Client: The target is a DUF4376 domain-containing protein. What chemical problem does its site pose?

Consultant: A binder must satisfy the backbone hydrogen-bonding groups of an exposed strand while accommodating a mix of greasy and charged side chains around it. The structures here are predictions, and every shift in binding is a computer model's assessment of them, not a measurement.

Client: The target sequence is: MAKAKNTYSWNCKTVDCYPSKDDNTDVVYNIHWRYTCTSDKVDAESNPYTATIIGTQVISTDDITDFIPFSDLTNAKVTEWCESALGAEKVDEMKSNLDAQIAEKINPTSVTLSVSE

The starting 64-residue minibinder is: QNSNYIMFSGNDKEEFAEQFKKAFKEGDSEEFLRQFKKLFPLVDDIFSEEEFDELYEELKELLQ

Backbone model:
């Protein structure tokens, strides 16, 4: 069986902010994130198999040396903060979890069928 | 310092709902409920707003 080629993407959709902290406005302290795995394999309708983890991640606001105003903040920068706080080992575990979910969708170990009248 | 996180994975709203209920029961239920609606943007392709609000009300009743 050919192994699926998986790609992974972050979407840090919303953040929680302190409106004011240490003379800075809208200081991010919590990230609401979505991490999606997309396979190069497709189902019968030609849609790629996908799998998703969602979560939240608190980040430190105790030592803000390079504050970024919210209007300048990007998904890429928030993602950088999120990955740094989660750590490489945890992100690798997330990728493995998503890979397993994709594999199960491609080759289900069980199915549920409805009995008709 | 920022090891505090919560994670959910699932393929459909039933699987996500089950994980939300588990986190609610195993953690600080009042705090989870206070933060619950912030999760909706993360699953708005899986739950309708009405379905997510119904789940919120279900969890709120479990605090009784």
């Amino acid at each position: 069986m050919a192994k699926a080629k998986n790609t992974y993407s972050w979407n840090c959709k919303t953040v929680d902010c302190y409106p004011s902290k240490d003379d800075n406005t809208d200081v991010v302290y919590n990230i609401h994130w979505r991490y999606t795995c997309t396979s190069d394999k497709v189902d019968a309708e030609s849609n790629p198999y996908t799998a998703t983890i969602i979560g939240t991640q608190v980040i430190s606001t105790d030592d803000i040396t390079d504050f970024i105003p919210f209007s300048d903040l990007t998904n890429a920068k928030v993602t950088e903060w999120c990955e740094s706080a989660l750590g490489a080992e945890k992100v690798d575990e997330m990728k493995s979890n998503l890979d397993a979910q994709i594999a199960e969708k491609i080759n289900p170990t069980s199915v549920t069928l409805s009995v008709s009248e | 310092q920022n090891s505090n996180y919560i994670m959910f994975s699932g393929n459909d709203k039933e699987e996500f709902a089950e994980q939300f209920k588990k986190a609610f029961k195993e953690g600080d239920s009042e705090e989870f409920l206070r933060q619950f609606k912030k999760l909706f943007p993360l699953v708005d392709d899986i739950f309708s707003e009405e379905e997510f609000d119904e789940l919120y009300e279900e969890l709120k009743e479990l605090l009784q």

How do they meet?

Consultant: The binder's strand pairs with the target's at Ile54 and Thr56. Its first helix touches target Ile54, while its second helix and the following loop reach target Lys13, Asp16 and Arg34. Each change is made to the binder's parent sequence, the best design so far.

Client: What do N2E, Y5F and D44T do?

Consultant: The variant ranks worse and is dropped. In the binder's loops, position 2 leaves target Val58, Phe5 lacks the hydroxyl that bonded to target Lys90, and Thr44 cannot keep the salt bridge to target Lys13. Any of these losses could matter.

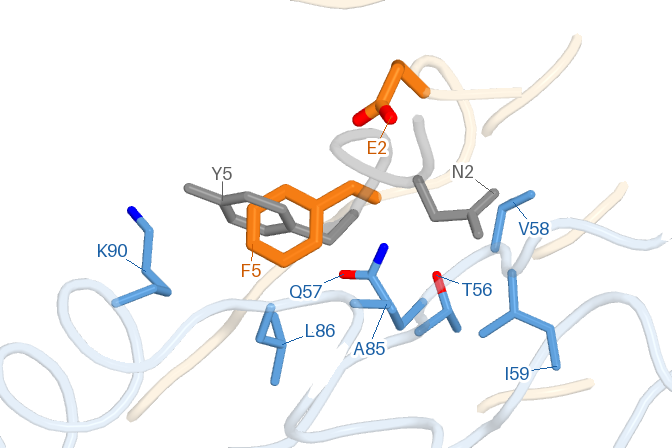
Y5F and N2E near target Gln57, Val58, Leu86 and Lys90, with old side chains gray, new ones orange and target residues blue. Only one of the repeated predictions is pictured each time, with dashes for its possible hydrogen bonds; only those that persist from model to model count as bonds in the text.

Client: How about S3P, Y5N and I6L?

Consultant: They are predicted to stabilize the complex greatly, giving a new parent sequence. Binder Pro3 rests against target Tyr29 and Val58. Binder Asn5 gives up target Leu86 and Lys90 but hydrogen-bonds to Val58's backbone, while Leu6, in the strand, adds a hydrogen bond to target Thr56. Together they plausibly secure this end of the pairing.

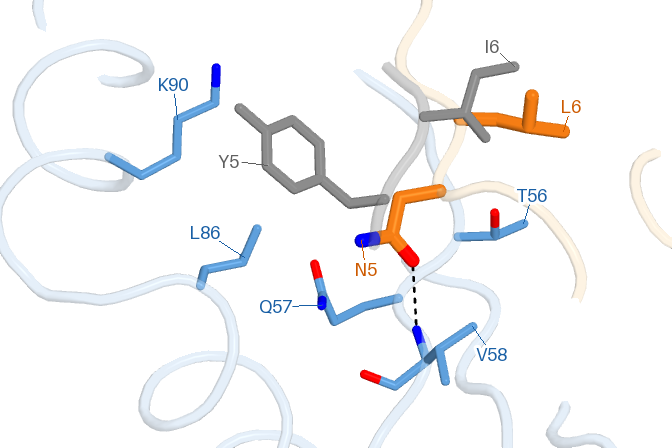
I6L and Y5N beside target Thr56, Gln57, Val58, Leu86 and Lys90.

Client: And N4I, S9I and D44E?

Consultant: The predicted effect is positive, so all three are carried forward. Binder Ile4 and Glu44 keep their predecessors' contacts. In the strand, Ser9 touched only target Ile53, whereas Ile9 also reaches Asn97, Leu98 and Gln101 on a target helix. Binder Gly10 gains a backbone bond with target Thr52. Extra burial may help, though no change is isolated.

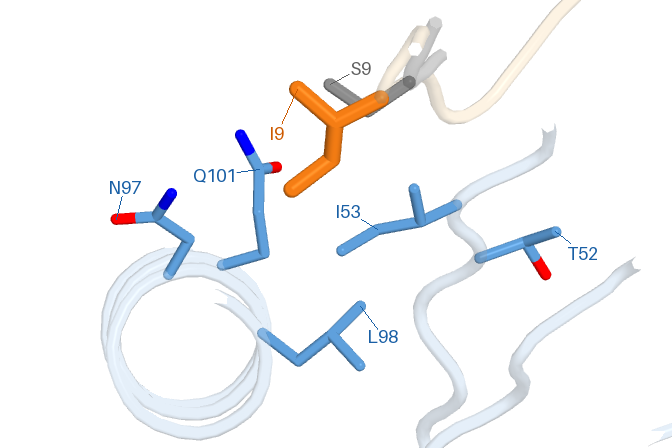
S9I among target Thr52, Ile53, Asn97, Leu98 and Gln101.

Client: What happens with L42M, E44V and D45Y?

Consultant: Binding is predicted to be badly impaired, and the parent sequence stays. Binder Val44 and Tyr45 forfeit the salt bridges to target Lys13 and Arg34, and Met42, in the second helix, also loses Lys13. Removing the acids probably leaves those positive charges poorly partnered.

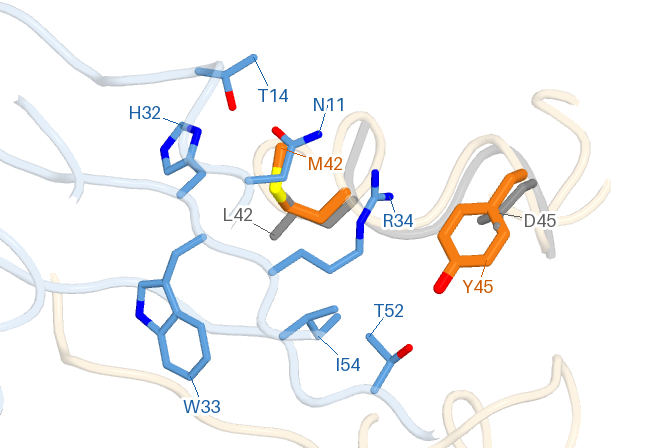
L42M and D45Y near target His32, Trp33, Arg34 and Ile54.

Client: What about E31V alone?

Consultant: It ranks better and joins the parent sequence. Neither side chain at this position in the binder's second helix steadily touches the target. Binder Pro3 picks up target Asn30, but the contacts do not really explain the gain.

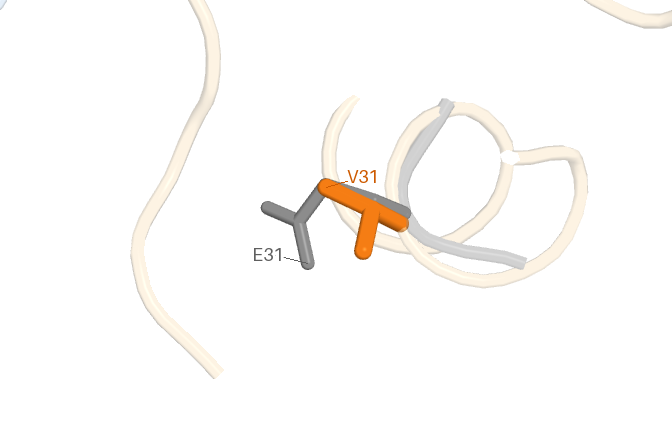
E31V, with no target residue close enough to be drawn.

Client: And N2P?

Consultant: The ranking is essentially unchanged, so Asn2 stays. In this parent sequence, neither asparagine nor proline at that loop position holds a lasting contact with the target.

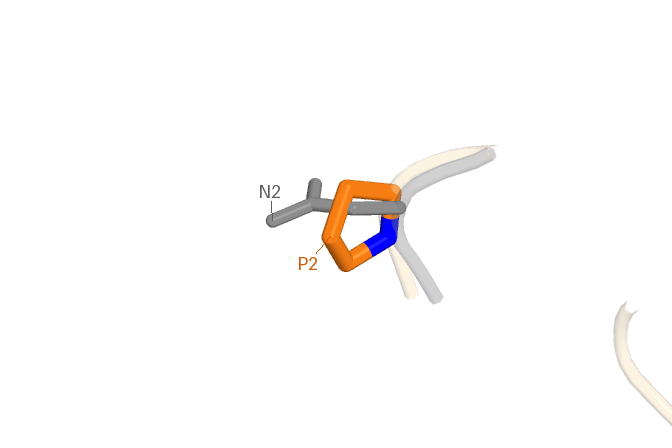
N2P, with no target residue near enough to appear.

Client: How does L6H fare?

Consultant: It is inferior by the score and is set aside. Binder His6 keeps the hydrogen bonds to target Thr56 but loses leucine's snug contact with it. This suggests that side-chain fit matters on top of backbone pairing.

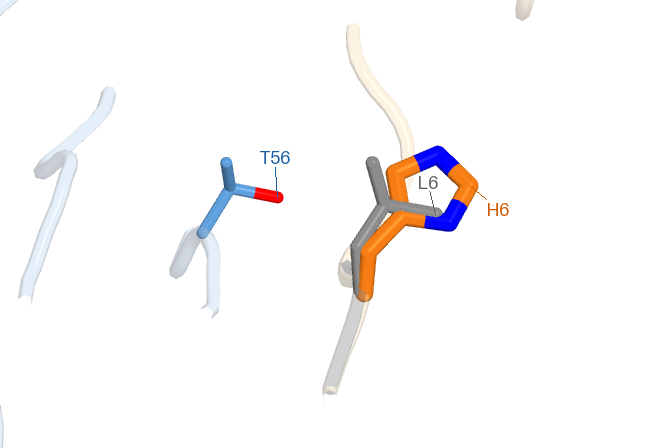
L6H beside target Thr56.

Client: What of L6Y, V43D and D45Y?

Consultant: The predicted effect is strongly negative, and they are discarded. No reliable binding arrangement emerges, so the new contacts are unknown. Binder Leu6 had lain against target Thr56, Val43 against Ile54, and Asp45 had paired with Arg34. A charge beside greasy Ile54 is one possible cost.

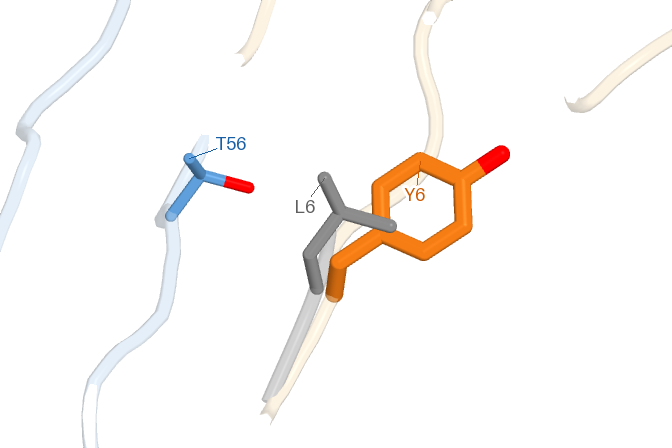
L6Y with target Thr56.

Client: And N5E, I9T and the binder's R34K?

Consultant: This variant ranks far worse and is not kept. Binder Glu5 trades the bond to target Val58's backbone for a salt bridge with Lys90. Binder Thr9 hydrogen-bonds to target Gln101 but gives up isoleucine's packing, and Gly10 loses target Thr52. Binder position 34 has no steady contact either way. The new polar links apparently cannot repay the losses.

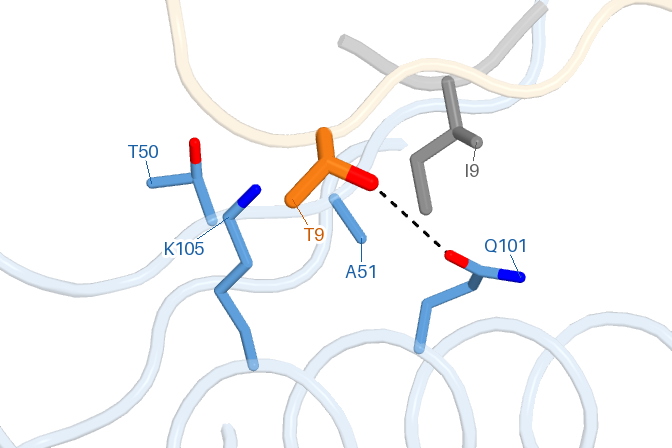
I9T near target Thr50, Gln101 and Lys105, with the old binder overlaid on the new pose.

Client: What comes of M7G, F16M and L42I?

Consultant: They are predicted to destabilize the complex severely and are dropped, with no trustworthy pose to inspect. In the parent sequence, strand residue Met7 nestles among target Trp33, Ile53, Lys90 and Met94, while binder Phe16 and Leu42 meet target Ile54. Glycine removes a whole side chain and favors strands poorly, but the blame may be shared.

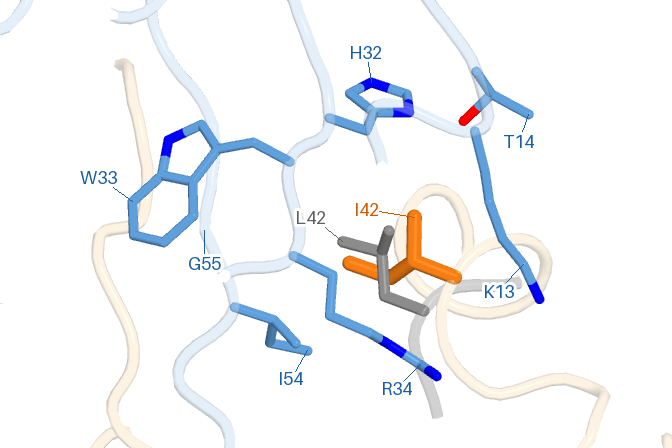
L42I near target Lys13, His32, Trp33, Arg34 and Ile54.

Client: How about I9L?

Consultant: The predicted effect is neutral, and Ile9 remains. Binder Leu9 keeps target Ile53 and Gln101 while letting go of Asn97 and Leu98, so those last contacts seem dispensable.

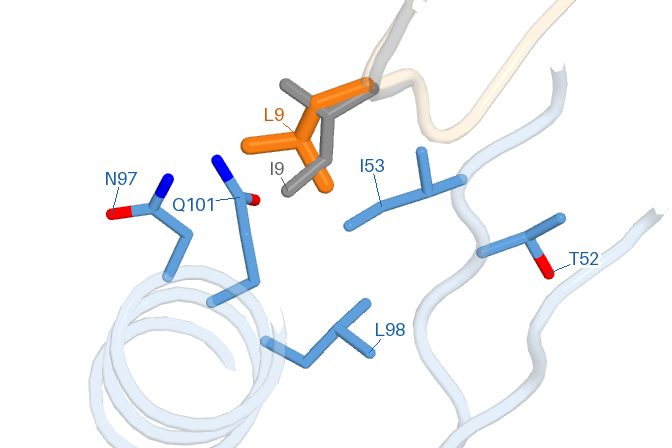
I9L beside target Ile53, Asn97, Leu98 and Gln101.

Client: And N5H?

Consultant: It is predicted to impair binding, so Asn5 stays. Binder His5 touches target Gln57 and Val58 but lacks the hydrogen bond to Val58's backbone. Asparagine's small amide probably suits that geometry better than a ring.

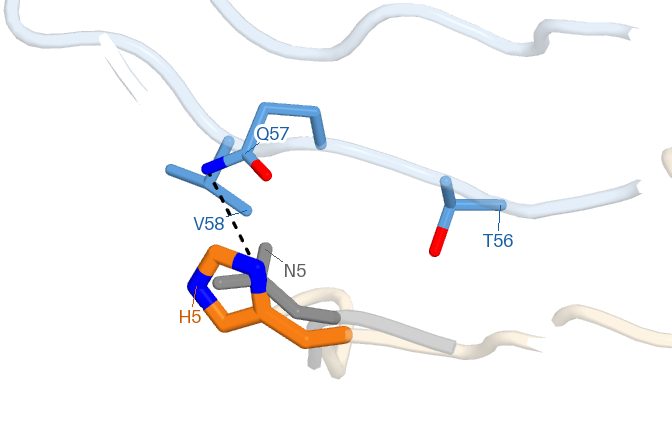
N5H next to target Thr56, Gln57 and Val58.

Client: What do F8L, F20R and E44N give?

Consultant: A far inferior variant by the score, which is rejected and cannot be placed on the target with confidence. Binder Phe8, in the strand, and Phe20, in the first helix, had both covered target Ile54, and Glu44 had paired with target Lys13. Thinning that oily cover, adding a charge to it and removing the acid could all contribute.

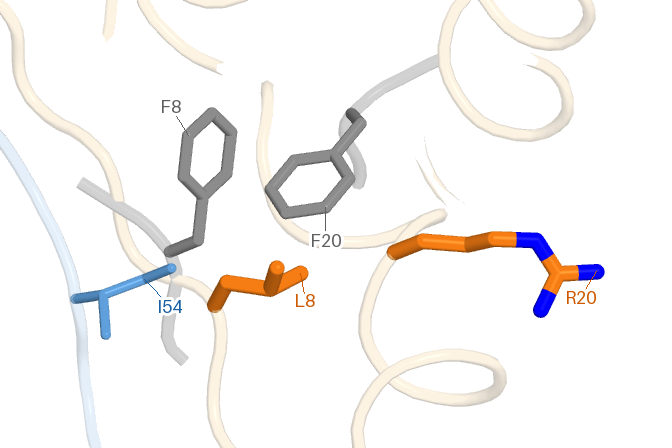
F8L and F20R around target Ile54.

Client: What about L39N?

Consultant: It ranks much worse, and Leu39 is retained. Both side chains, on the binder's second helix, only graze target Thr56. Elsewhere, binder Leu42 gains target Gly55, but Pro3 loses target Asn30, and binder Asn11 loses its hydrogen bonds to target Gln101 and Lys105. Such scattered effects suggest that leucine supports the binder's own fold.

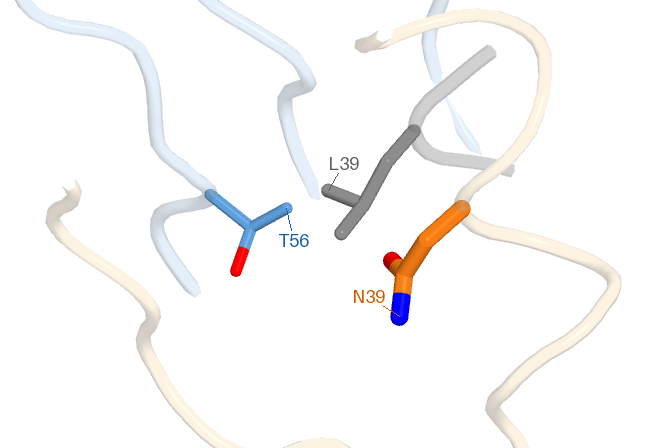
L39N near target Thr56.

Client: And L42Q?

Consultant: The predicted effect is negative, so it is left behind. Binder Gln42 keeps target His32, Trp33 and the backbone bond to Arg34, but loses Lys13 and Ile54. A polar amide likely fits this largely greasy spot less well.

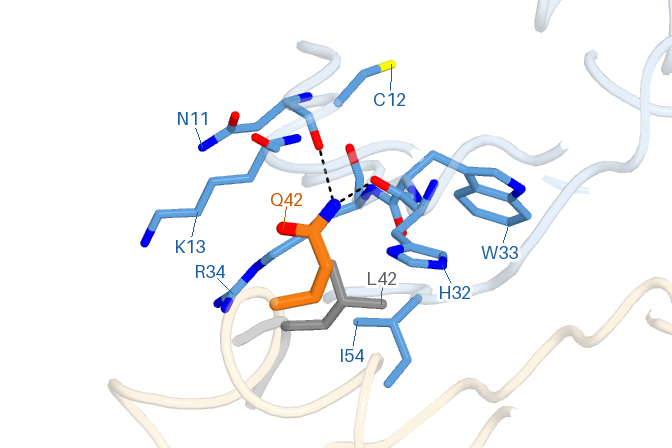
L42Q among target Lys13, His32, Trp33, Arg34 and Ile54.

Client: How do L6Y, Q35L and E44L fare?

Consultant: The complex is predicted to be greatly destabilized, and the parent sequence stands. Binder Leu35, in the second helix, now leans on target Thr56, but Tyr6 retains only its hydrogen bonds there, and Leu44 loses the salt bridge to target Lys13. Binder Pro3 and Gly10 also shed contacts, suggesting loosening at both ends of the strand.

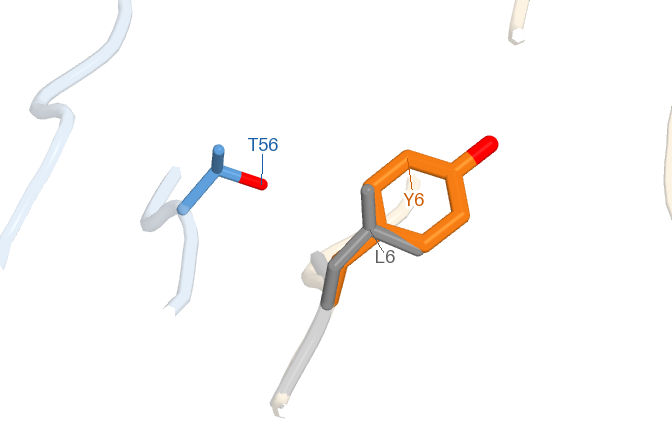
L6Y alongside target Thr56.

Client: And F8M?

Consultant: It ranks worse and is not adopted. Binder Met8 still pairs with and touches target Ile54, yet binder Asn5 loses target Gln57 and Val58, and Met7 loses Ile53. The rigid ring may help hold the strand in place.

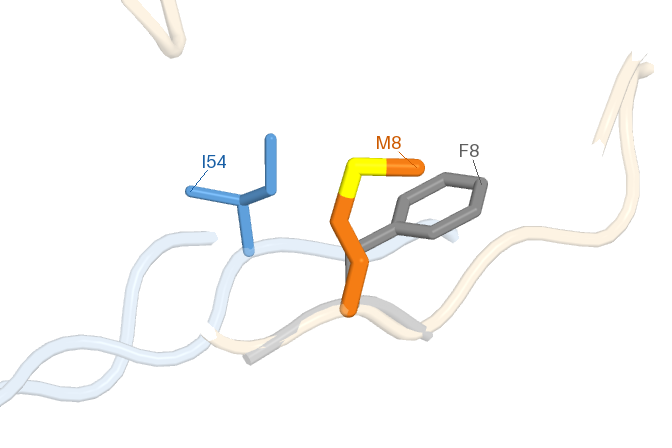
F8M beside target Ile54.

Client: Which design is best overall?

Consultant: The one carrying S3P, N4I, Y5N, I6L, S9I, E31V and D44E. It ranks far better than the start, with a confidently predicted interface.

Its sequence is: QNPINLMFIGNDKEEFAEQFKKAFKEGDSEVFLRQFKKLFPLVEDIFSEEEFDELYEELKELLQ

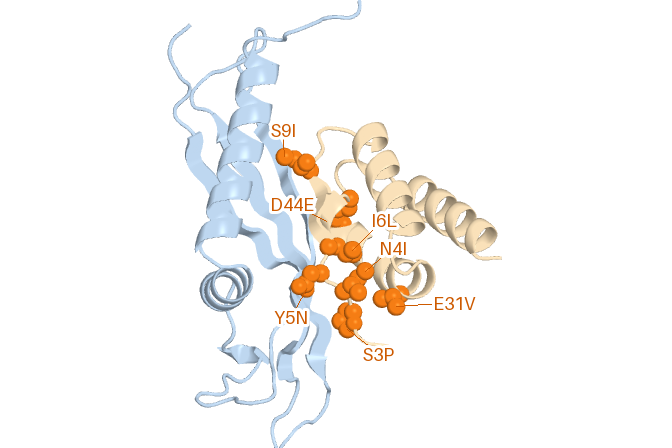
The whole final complex, with the target pale blue, the binder pale orange and side chains that differ from the start as orange spheres.

Client: So what does this target want from a binder?

Consultant: The predictions favor a strand paired with target Thr52, Ile54 and Thr56. On the binder, they favor Asn5 for its bond to the target backbone, Leu6 against Thr56, Phe8 over Ile54, and isoleucine or leucine at 9. Leu42 suits the patch by target Trp33, Leu39 seems to brace the fold, and Val31 helps for unclear reasons.

Evidence from combined changes also supports binder Pro3, a hydrophobic Met7, nonpolar cover of target Ile54 from positions 16, 20 and 43, and acids at 44 and 45 facing target Lys13 and Arg34. The predictions disfavor histidine at binder position 5, bulky rings at 6, polar replacements at 39 or 42, and giving up those salt bridges.